Target, succinate dehydrogenase assembly factor 2 from Methylicorpusculum: MANISQLRWQCRRGTLELDLMLMRYLEACYECASPDEQAWFVELLTLQDNVLMPLLMGEQQAETENLRFIVEKIRSVPPSQSVSP

Starting antibody Fv: VH: EVQLLESGGGLVQPGGSLRLSCAASGFTFSDSGMSWVRQAPGKGLEWVSAITGRLGYTYYADSVKGRFTISRDNSKNTLYLQMNSLRAEDTAVYYCAKILKFDLYWGQGTLVTVSS VL: DIQMTQSPSSLSASVGDRVTITCRASQSILDDLNWYQQKPGKAPKLLIYAASKLKSGVPSRFSGSGSGTDFTLTISSLQPEDFATYYCQQDYEIVPYTFGQGTKVEIK

This is the structural model for those sequences.
Amino acid sequence: MANISQLRWQCRRGTLELDLMLMRYLEACYECASPDEQAWFVELLTLQDNVLMPLLMGEQQAETENLRFIVEKIRSVPPSQSVSP
Amino acid sequence: EVQLLESGGGLVQPGGSLRLSCAASGFTFSDSGMSWVRQAPGKGLEWVSAITGRLGYTYYADSVKGRFTISRDNSKNTLYLQMNSLRAEDTAVYYCAKILKFDLYWGQGTLVTVSS
Amino acid sequence: DIQMTQSPSSLSASVGDRVTITCRASQSILDDLNWYQQKPGKAPKLLIYAASKLKSGVPSRFSGSGSGTDFTLTISSLQPEDFATYYCQQDYEIVPYTFGQGTKVEIK
Repeated sequence: MANISQLRWQCRRGTLELDLMLMRYLEACYECASPDEQAWFVELLTLQDNVLMPLLMGEQQAETENLRFIVEKIRSVPPSQSVSP
Repeated sequence: EVQLLESGGGLVQPGGSLRLSCAASGFTFSDSGMSWVRQAPGKGLEWVSAITGRLGYTYYADSVKGRFTISRDNSKNTLYLQMNSLRAEDTAVYYCAKILKFDLYWGQGTLVTVSS
Repeated sequence: DIQMTQSPSSLSASVGDRVTITCRASQSILDDLNWYQQKPGKAPKLLIYAASKLKSGVPSRFSGSGSGTDFTLTISSLQPEDFATYYCQQDYEIVPYTFGQGTKVEIK
């Protein structure tokens, strides 16, 4: 079972867009998600950035229903309010 | 190789406006988060603003909110900072920066002087 | 915002000296602390990332330590090219990331 520190490390891809999208899901949704959804998020984090970016931008659909579900969940989280406007 | 070339700095009176540009090359600009960081003469580094690559979400320091606007034109590989209602405390070297996981890739900076 | 406080603001040292600079964060930032060197008229250059990891090409006389809120940059034997200003920077929050106020290392 991955702990939050490990997940934070895996969310930091070095691309600002991916970093922000993955981190806001982790902070807002992960701990309250079902064990299945948590496992799908962990699986999503194993993807390389050239695969992950098009999925999170909505440019491509994931190959499995489970990954499609978690991608849509991540995309549905509103932007962080840590910096305005 | 990554290159960031800032331009548009100069002398401007308080209350004036200036637009900075940053020409980028050597990387996929549209995928990259970009930032402006400034340094007043003899002072430390201060984050000013950031913009995400694809969706273009923008973020500002409290000191510049409502006066500065960060933007990008991905077709021209160019980052912009529109600075309005300039104040003397905005005097600084302004660096364009590409946001990386553990690092910032910095341009060489352009000087903005706000003085009567 | 996470505030980063460096100490000292400046110091004078001789070539060969051991130099220690400290940085304190206003909250825990785990290991998400970077150290930059800046020489006059130049953009900052990364030395240390993730609190203790040396960037490729940086001399081994530079080292970083600490976690949580308290961090240290050490130069084991100061060289002529090391006279510069040093900044800590947190990237625990990636917008905004924040810098310490800097530590100027001058020739004694």

The site centered on the target's Arg12–Leu16 loop and neighboring helices. The heavy chain (HC) met Glu17, Met53, Met57 and Glu59 through CDR-H2, and Trp9 and the loop through CDR-H3. The light chain (LC) reached Arg8, Arg12, Asp19 and Leu20 through CDR-L3. Numbering is sequential along each chain, and residues without HC or LC belong to the target. All structures and binding changes were computed, and none was checked by experiment.

## Candidate 1

HC T52Y with HC K101F ranked far worse than the starting design. HC Thr52 had rested against Leu16 and hydrogen-bonded to Glu17, while HC Lys101 had bonded to Arg12. The mutant could not be placed reliably, so crowding by the aromatic rings was only a possibility.

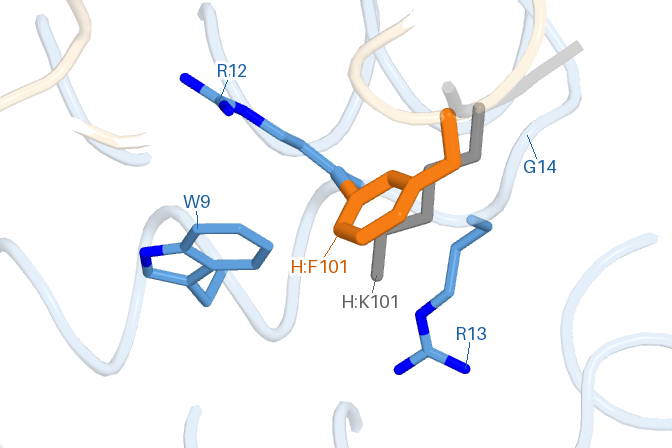
HC K101F beside Trp9, Arg12, Arg13 and Gly14, with the old side chain gray, the new one orange and target residues blue. In every panel, a dashed line is a polar contact in that particular model; the text goes by what most predictions agree on, which may be fewer bonds.

## Candidate 2

HC G53T and HC R54Y were computed to be unfavorable. Both original backbones had bonded to Glu17, and HC Arg54 had formed a salt bridge with Glu59. Tyrosine lacks the charge for that bridge, but the modelled pose was too uncertain to show what happened.

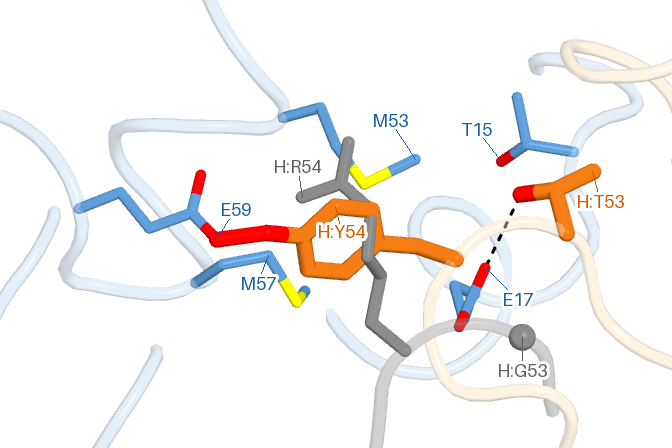
HC G53T and R54Y with Thr15, Glu17, Met53, Met57 and Glu59.

## Candidate 3

With HC Y57D and LC D32E, the antibody was predicted to bind more tightly, and this became the working design. LC Asp32 had only grazed Arg8, whereas glutamate, one carbon longer, formed salt bridges with Arg8 and Arg12. That reach probably outweighed the loss of HC Tyr57's contact with Pro79 and of a bond from the HC Lys101 backbone to Arg12.

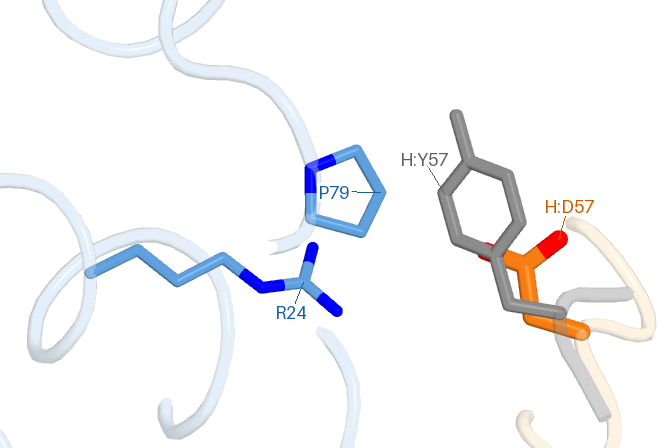
HC Y57D with Arg24 and Pro79.

## Candidate 4

HC R54H plus LC E32D ranked worse than the working design. The histidine kept the backbone bond to Glu17 and lay against Met53 and Met57, but did not bridge to Glu59. The shorter LC Asp32 paired with Arg8 but not Arg12. Either lost bridge could have mattered.

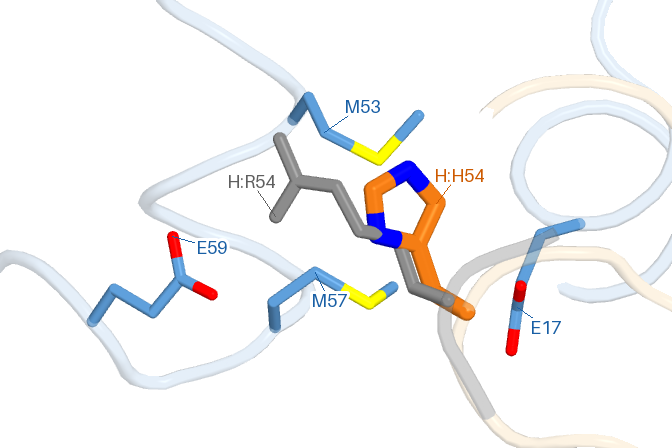
HC R54H with Glu17, Met53, Met57 and Glu59.

## Candidate 5

Weaker binding was predicted for HC T52S with HC G53Q. Serine preserved threonine's contacts with Leu16 and Glu17, and glutamine added a hydrogen bond to the Thr15 backbone. However, LC Ile94 lost touch with Arg12 and Met23, hinting that a side chain in place of glycine had shifted the fit.

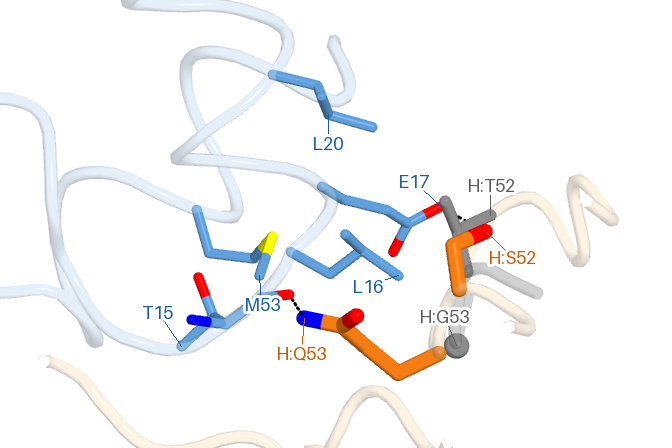
HC T52S and G53Q with Thr15, Leu16, Glu17 and Leu20.

## Candidate 6

The pair LC E32D and LC D91S was computed to be unfavorable. LC Asp32 only brushed Arg8 and Arg12, and LC Ser91 kept its backbone bond to Arg12 without the salt bridge. HC Lys101 regained its backbone bond to Arg12, but that apparently could not replace the charge pairing.

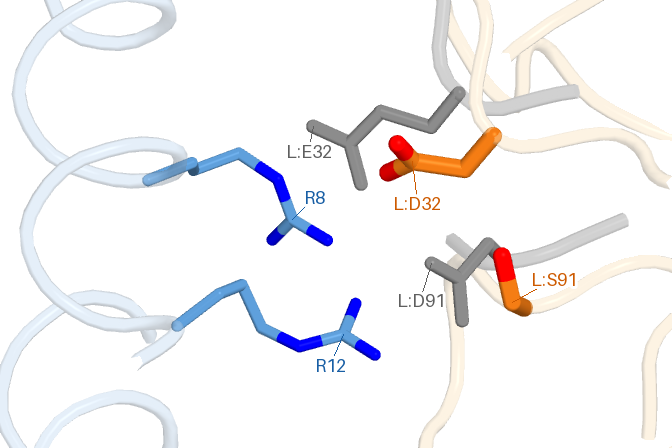
LC E32D and D91S with Arg8 and Arg12.

## Candidate 7

HC L100G with LC D91E ranked about level with the working design, which was retained. LC Glu91 kept both the salt bridge and the backbone bond to Arg12, suggesting that either acid could serve. HC position 100 stayed at the fringe, and nearby contacts were both gained and lost.

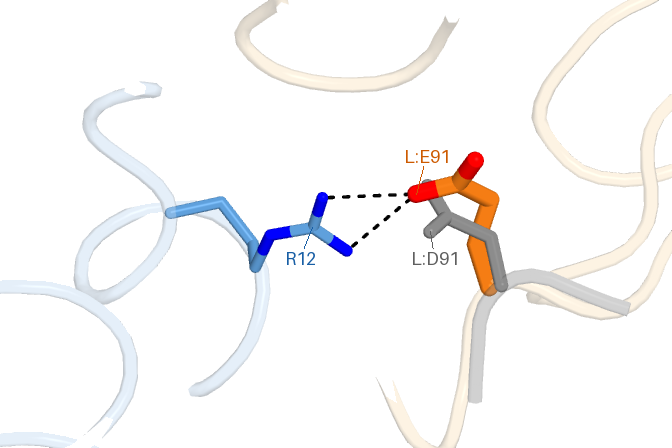
LC D91E with Arg12.

## Candidate 8

Combining HC D31E and LC D91N gave a candidate predicted to bind more weakly. HC position 31 remained marginal, while LC Asn91 replaced the salt bridge to Arg12 with a plain hydrogen bond. Since asparagine is close to aspartate in shape, the missing charge was the likelier cause.

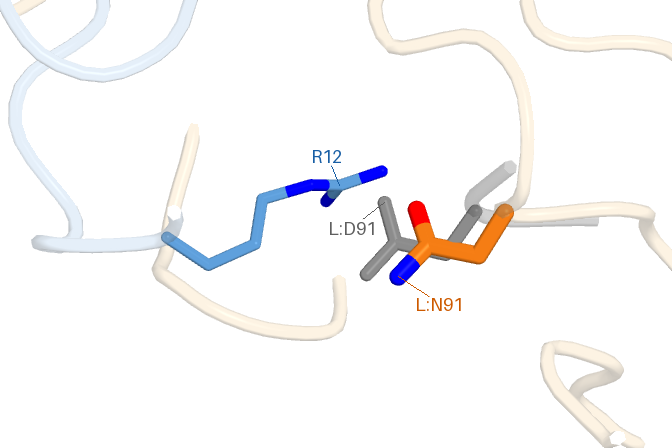
LC D91N with Arg12.

## Candidate 9

HC T58D and HC K101I together ranked worse. Isoleucine still lay along Arg12, Arg13 and Gly14 but could not make lysine's hydrogen bond to the Arg12 backbone. HC Asp58 lost a faint contact with Val83. The missing bond may have contributed, although candidate 7 had shed it without a net penalty.

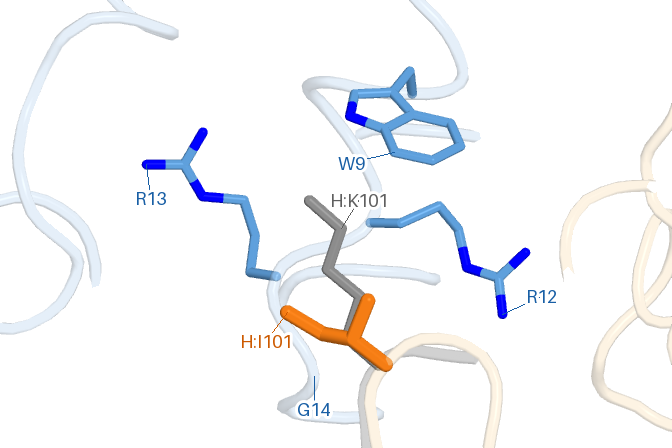
HC K101I with Trp9, Arg12, Arg13 and Gly14.

## Candidate 10

The computed effect of HC R54F with LC D31S was unfavorable. Phenylalanine kept the backbone bond to Glu17 and pressed against Met57 and Glu59, but the salt bridge was gone. LC Ser31 gave up only a glancing contact with Ser5, so HC position 54 again appeared to need its charge.

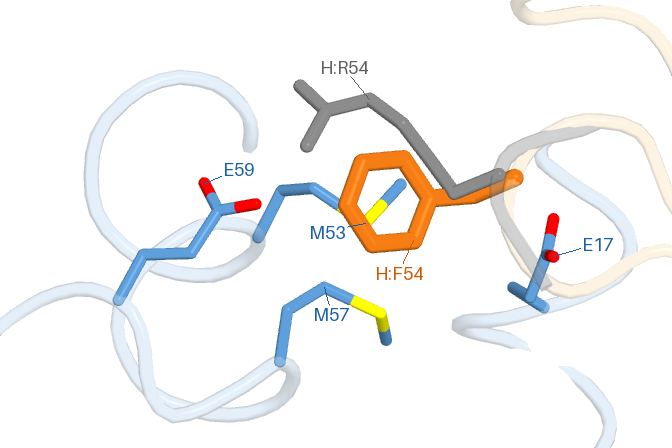
HC R54F with Glu17, Met53, Met57 and Glu59.

## Candidate 11

HC G53D with LC E32K was predicted to bind far more weakly. HC Asp53 bonded to the backbone of Leu16 and Glu17, but both it and HC Asp57 sat near Glu17's negative charge. LC Lys32 lost the bridges to Arg8 and Arg12 and merely skimmed Trp9. Mismatched charge in both regions probably drove the drop.

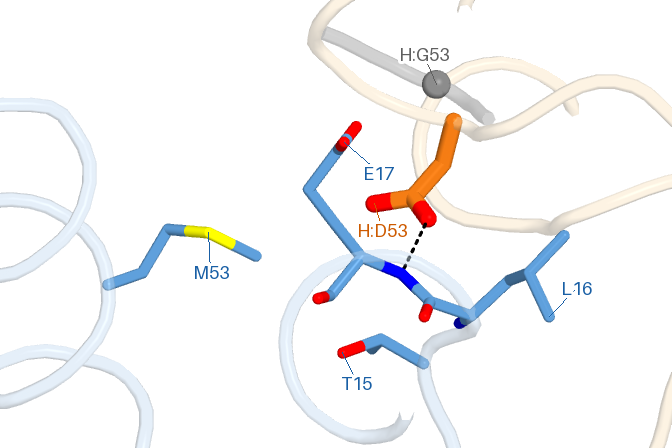
HC G53D with Thr15, Leu16, Glu17 and Met53.

## Candidate 12

Pairing HC T58N with LC E32I ranked worse. The asparagine gained packing and a hydrogen bond to the backbone of Val83, in the target's tail. The nonpolar isoleucine made no lasting contact, and the new bond seemed a poor trade for the bridges to Arg8 and Arg12.

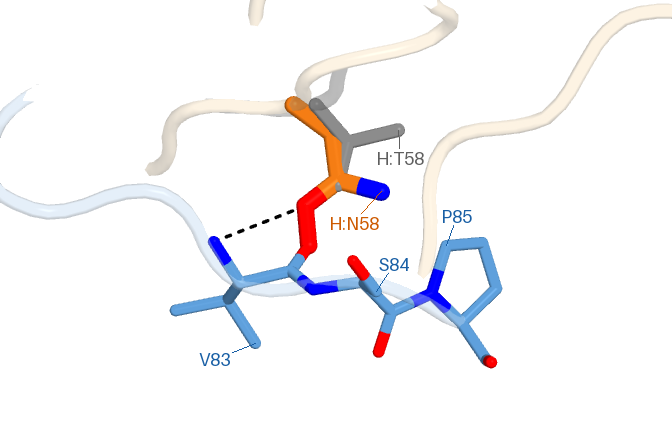
HC T58N with Val83, Ser84 and Pro85.

## Candidate 13

HC G56L with LC I94L was computed to be favorable and became the working design. LC Ile94 had touched Arg12, Asp19, Leu20 and Met23, whereas leucine settled against Leu16 and Asp19. HC Leu56, like the glycine, scarcely reached Glu17, and HC Lys101 regained its backbone bond to Arg12. Leucine's branching may have suited Leu16, but the contacts gave no clear explanation.

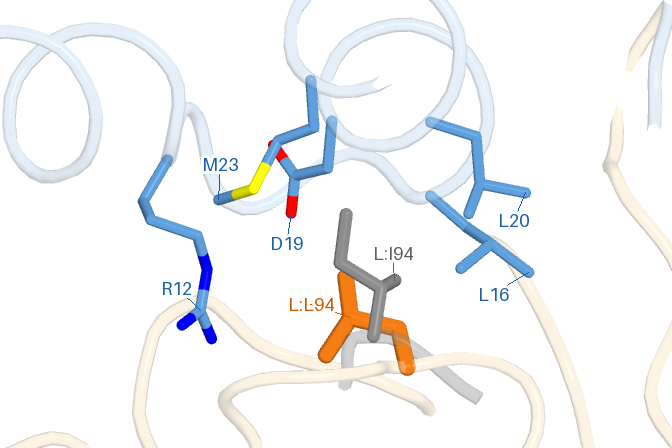
LC I94L with Arg12, Leu16, Asp19, Leu20 and Met23.

## Candidate 14

Much weaker binding was predicted for HC G53R with HC D57H. The arginine lay against Thr15, Glu17 and Met53, new backbone bonds formed, and HC His57 stayed peripheral. Meanwhile HC Arg54 moved its packing from Glu17 and Met57 to Met53, and HC Lys101 lost its backbone bond to Arg12. The bulky arginine may have disturbed the fit despite its added contacts.

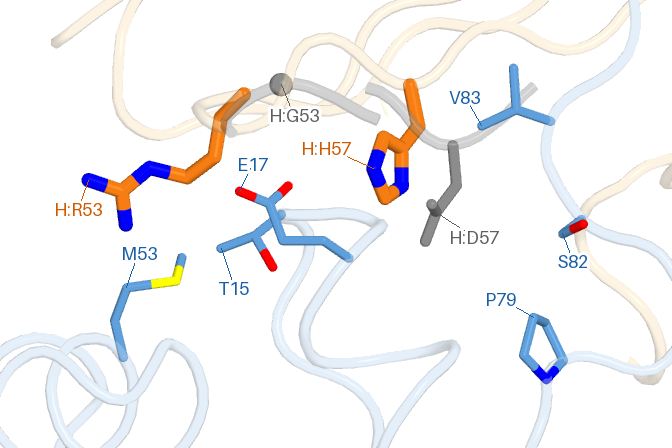
HC G53R and D57H with Thr15, Glu17, Met53 and the tail residues Pro79, Ser82 and Val83.

## Candidate 15

HC L55R and HC D57N ranked better and were carried into the working design. HC Arg55 kept leucine's contacts with Glu17 and Met57, reached Met21 and added a salt bridge to Glu17. HC Asn57 removed a negative charge from the same area, so both mutations plausibly suited this acidic patch. Backbone bonds also formed from HC Gly33 to Thr15 and from HC Gly53 to Glu17.

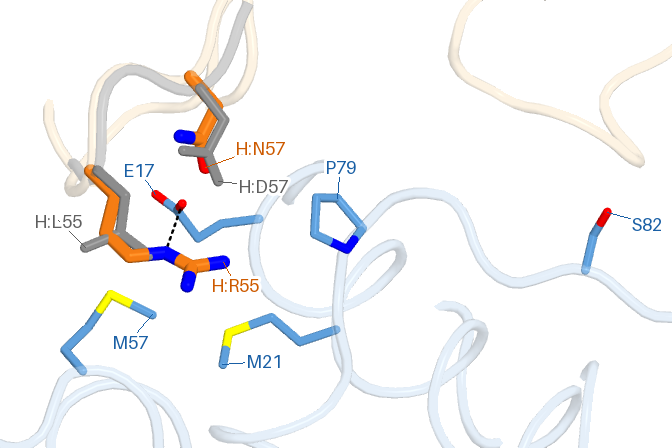
HC L55R and D57N with Glu17, Met21, Met57, Pro79 and Ser82.

## Candidate 16

HC T52N with LC K53I was predicted to bind more weakly. Asparagine still touched Glu17 but lost threonine's hydrogen bond to it and the packing on Leu16. LC position 53 only skirted Trp9 before and after, so HC position 52 was the likelier source.

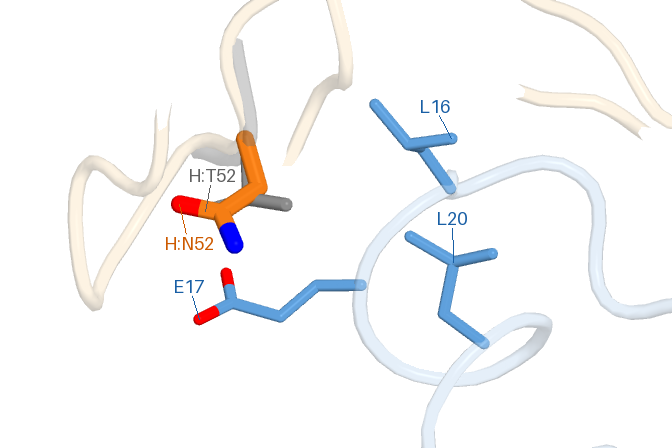
HC T52N with Leu16, Glu17 and Leu20.

## Final design

Candidate 15 was the best overall and ranked far better than the start, with a confidently modelled interface. It carried HC L55R, G56L and Y57N, and LC D32E and I94L.

Final sequence: VH: EVQLLESGGGLVQPGGSLRLSCAASGFTFSDSGMSWVRQAPGKGLEWVSAITGRRLNTYYADSVKGRFTISRDNSKNTLYLQMNSLRAEDTAVYYCAKILKFDLYWGQGTLVTVSS VL: DIQMTQSPSSLSASVGDRVTITCRASQSILDELNWYQQKPGKAPKLLIYAASKLKSGVPSRFSGSGSGTDFTLTISSLQPEDFATYYCQQDYELVPYTFGQGTKVEIK

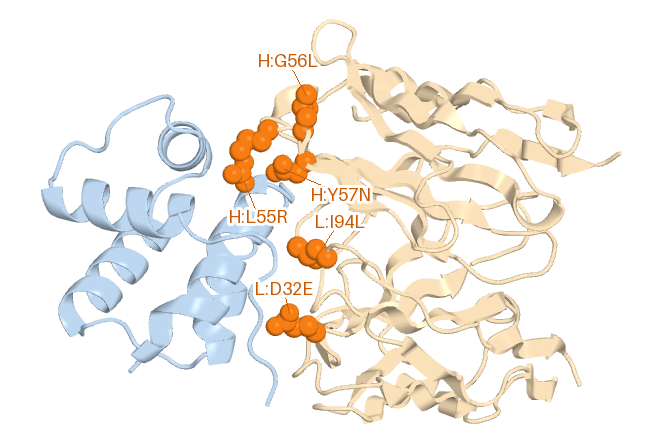
The final complex, with the target pale blue, the antibody pale orange and side chains that differ from the start as orange spheres.

## What the target wants

The predictions favored matching two oppositely charged patches, although mutations always came in pairs and individual roles were inferred. Arg8 and Arg12 called for the reach of glutamate at LC 32 and either acid at LC 91. Glu59 and Glu17 called for arginines at HC 54 and 55, which also packed against the nearby methionines.

Around Leu16 and Glu17, the preferred design kept HC Thr52 and Gly53, with leucine at LC 94 and HC Ile99 covering Leu16. HC Lys101 lay against Arg12, while HC Tyr59, HC Phe102 and LC Tyr92 supplied untested aromatic contacts with Leu20, Trp9 and Arg8, respectively.

The predictions argued against any tested side chain at HC 53, replacing HC Thr52, aromatic or nonpolar swaps at HC 101, acids near Glu17, and removing or reversing the paired charges. Extra contacts did not help when they came at the expense of the central fit or its salt bridges.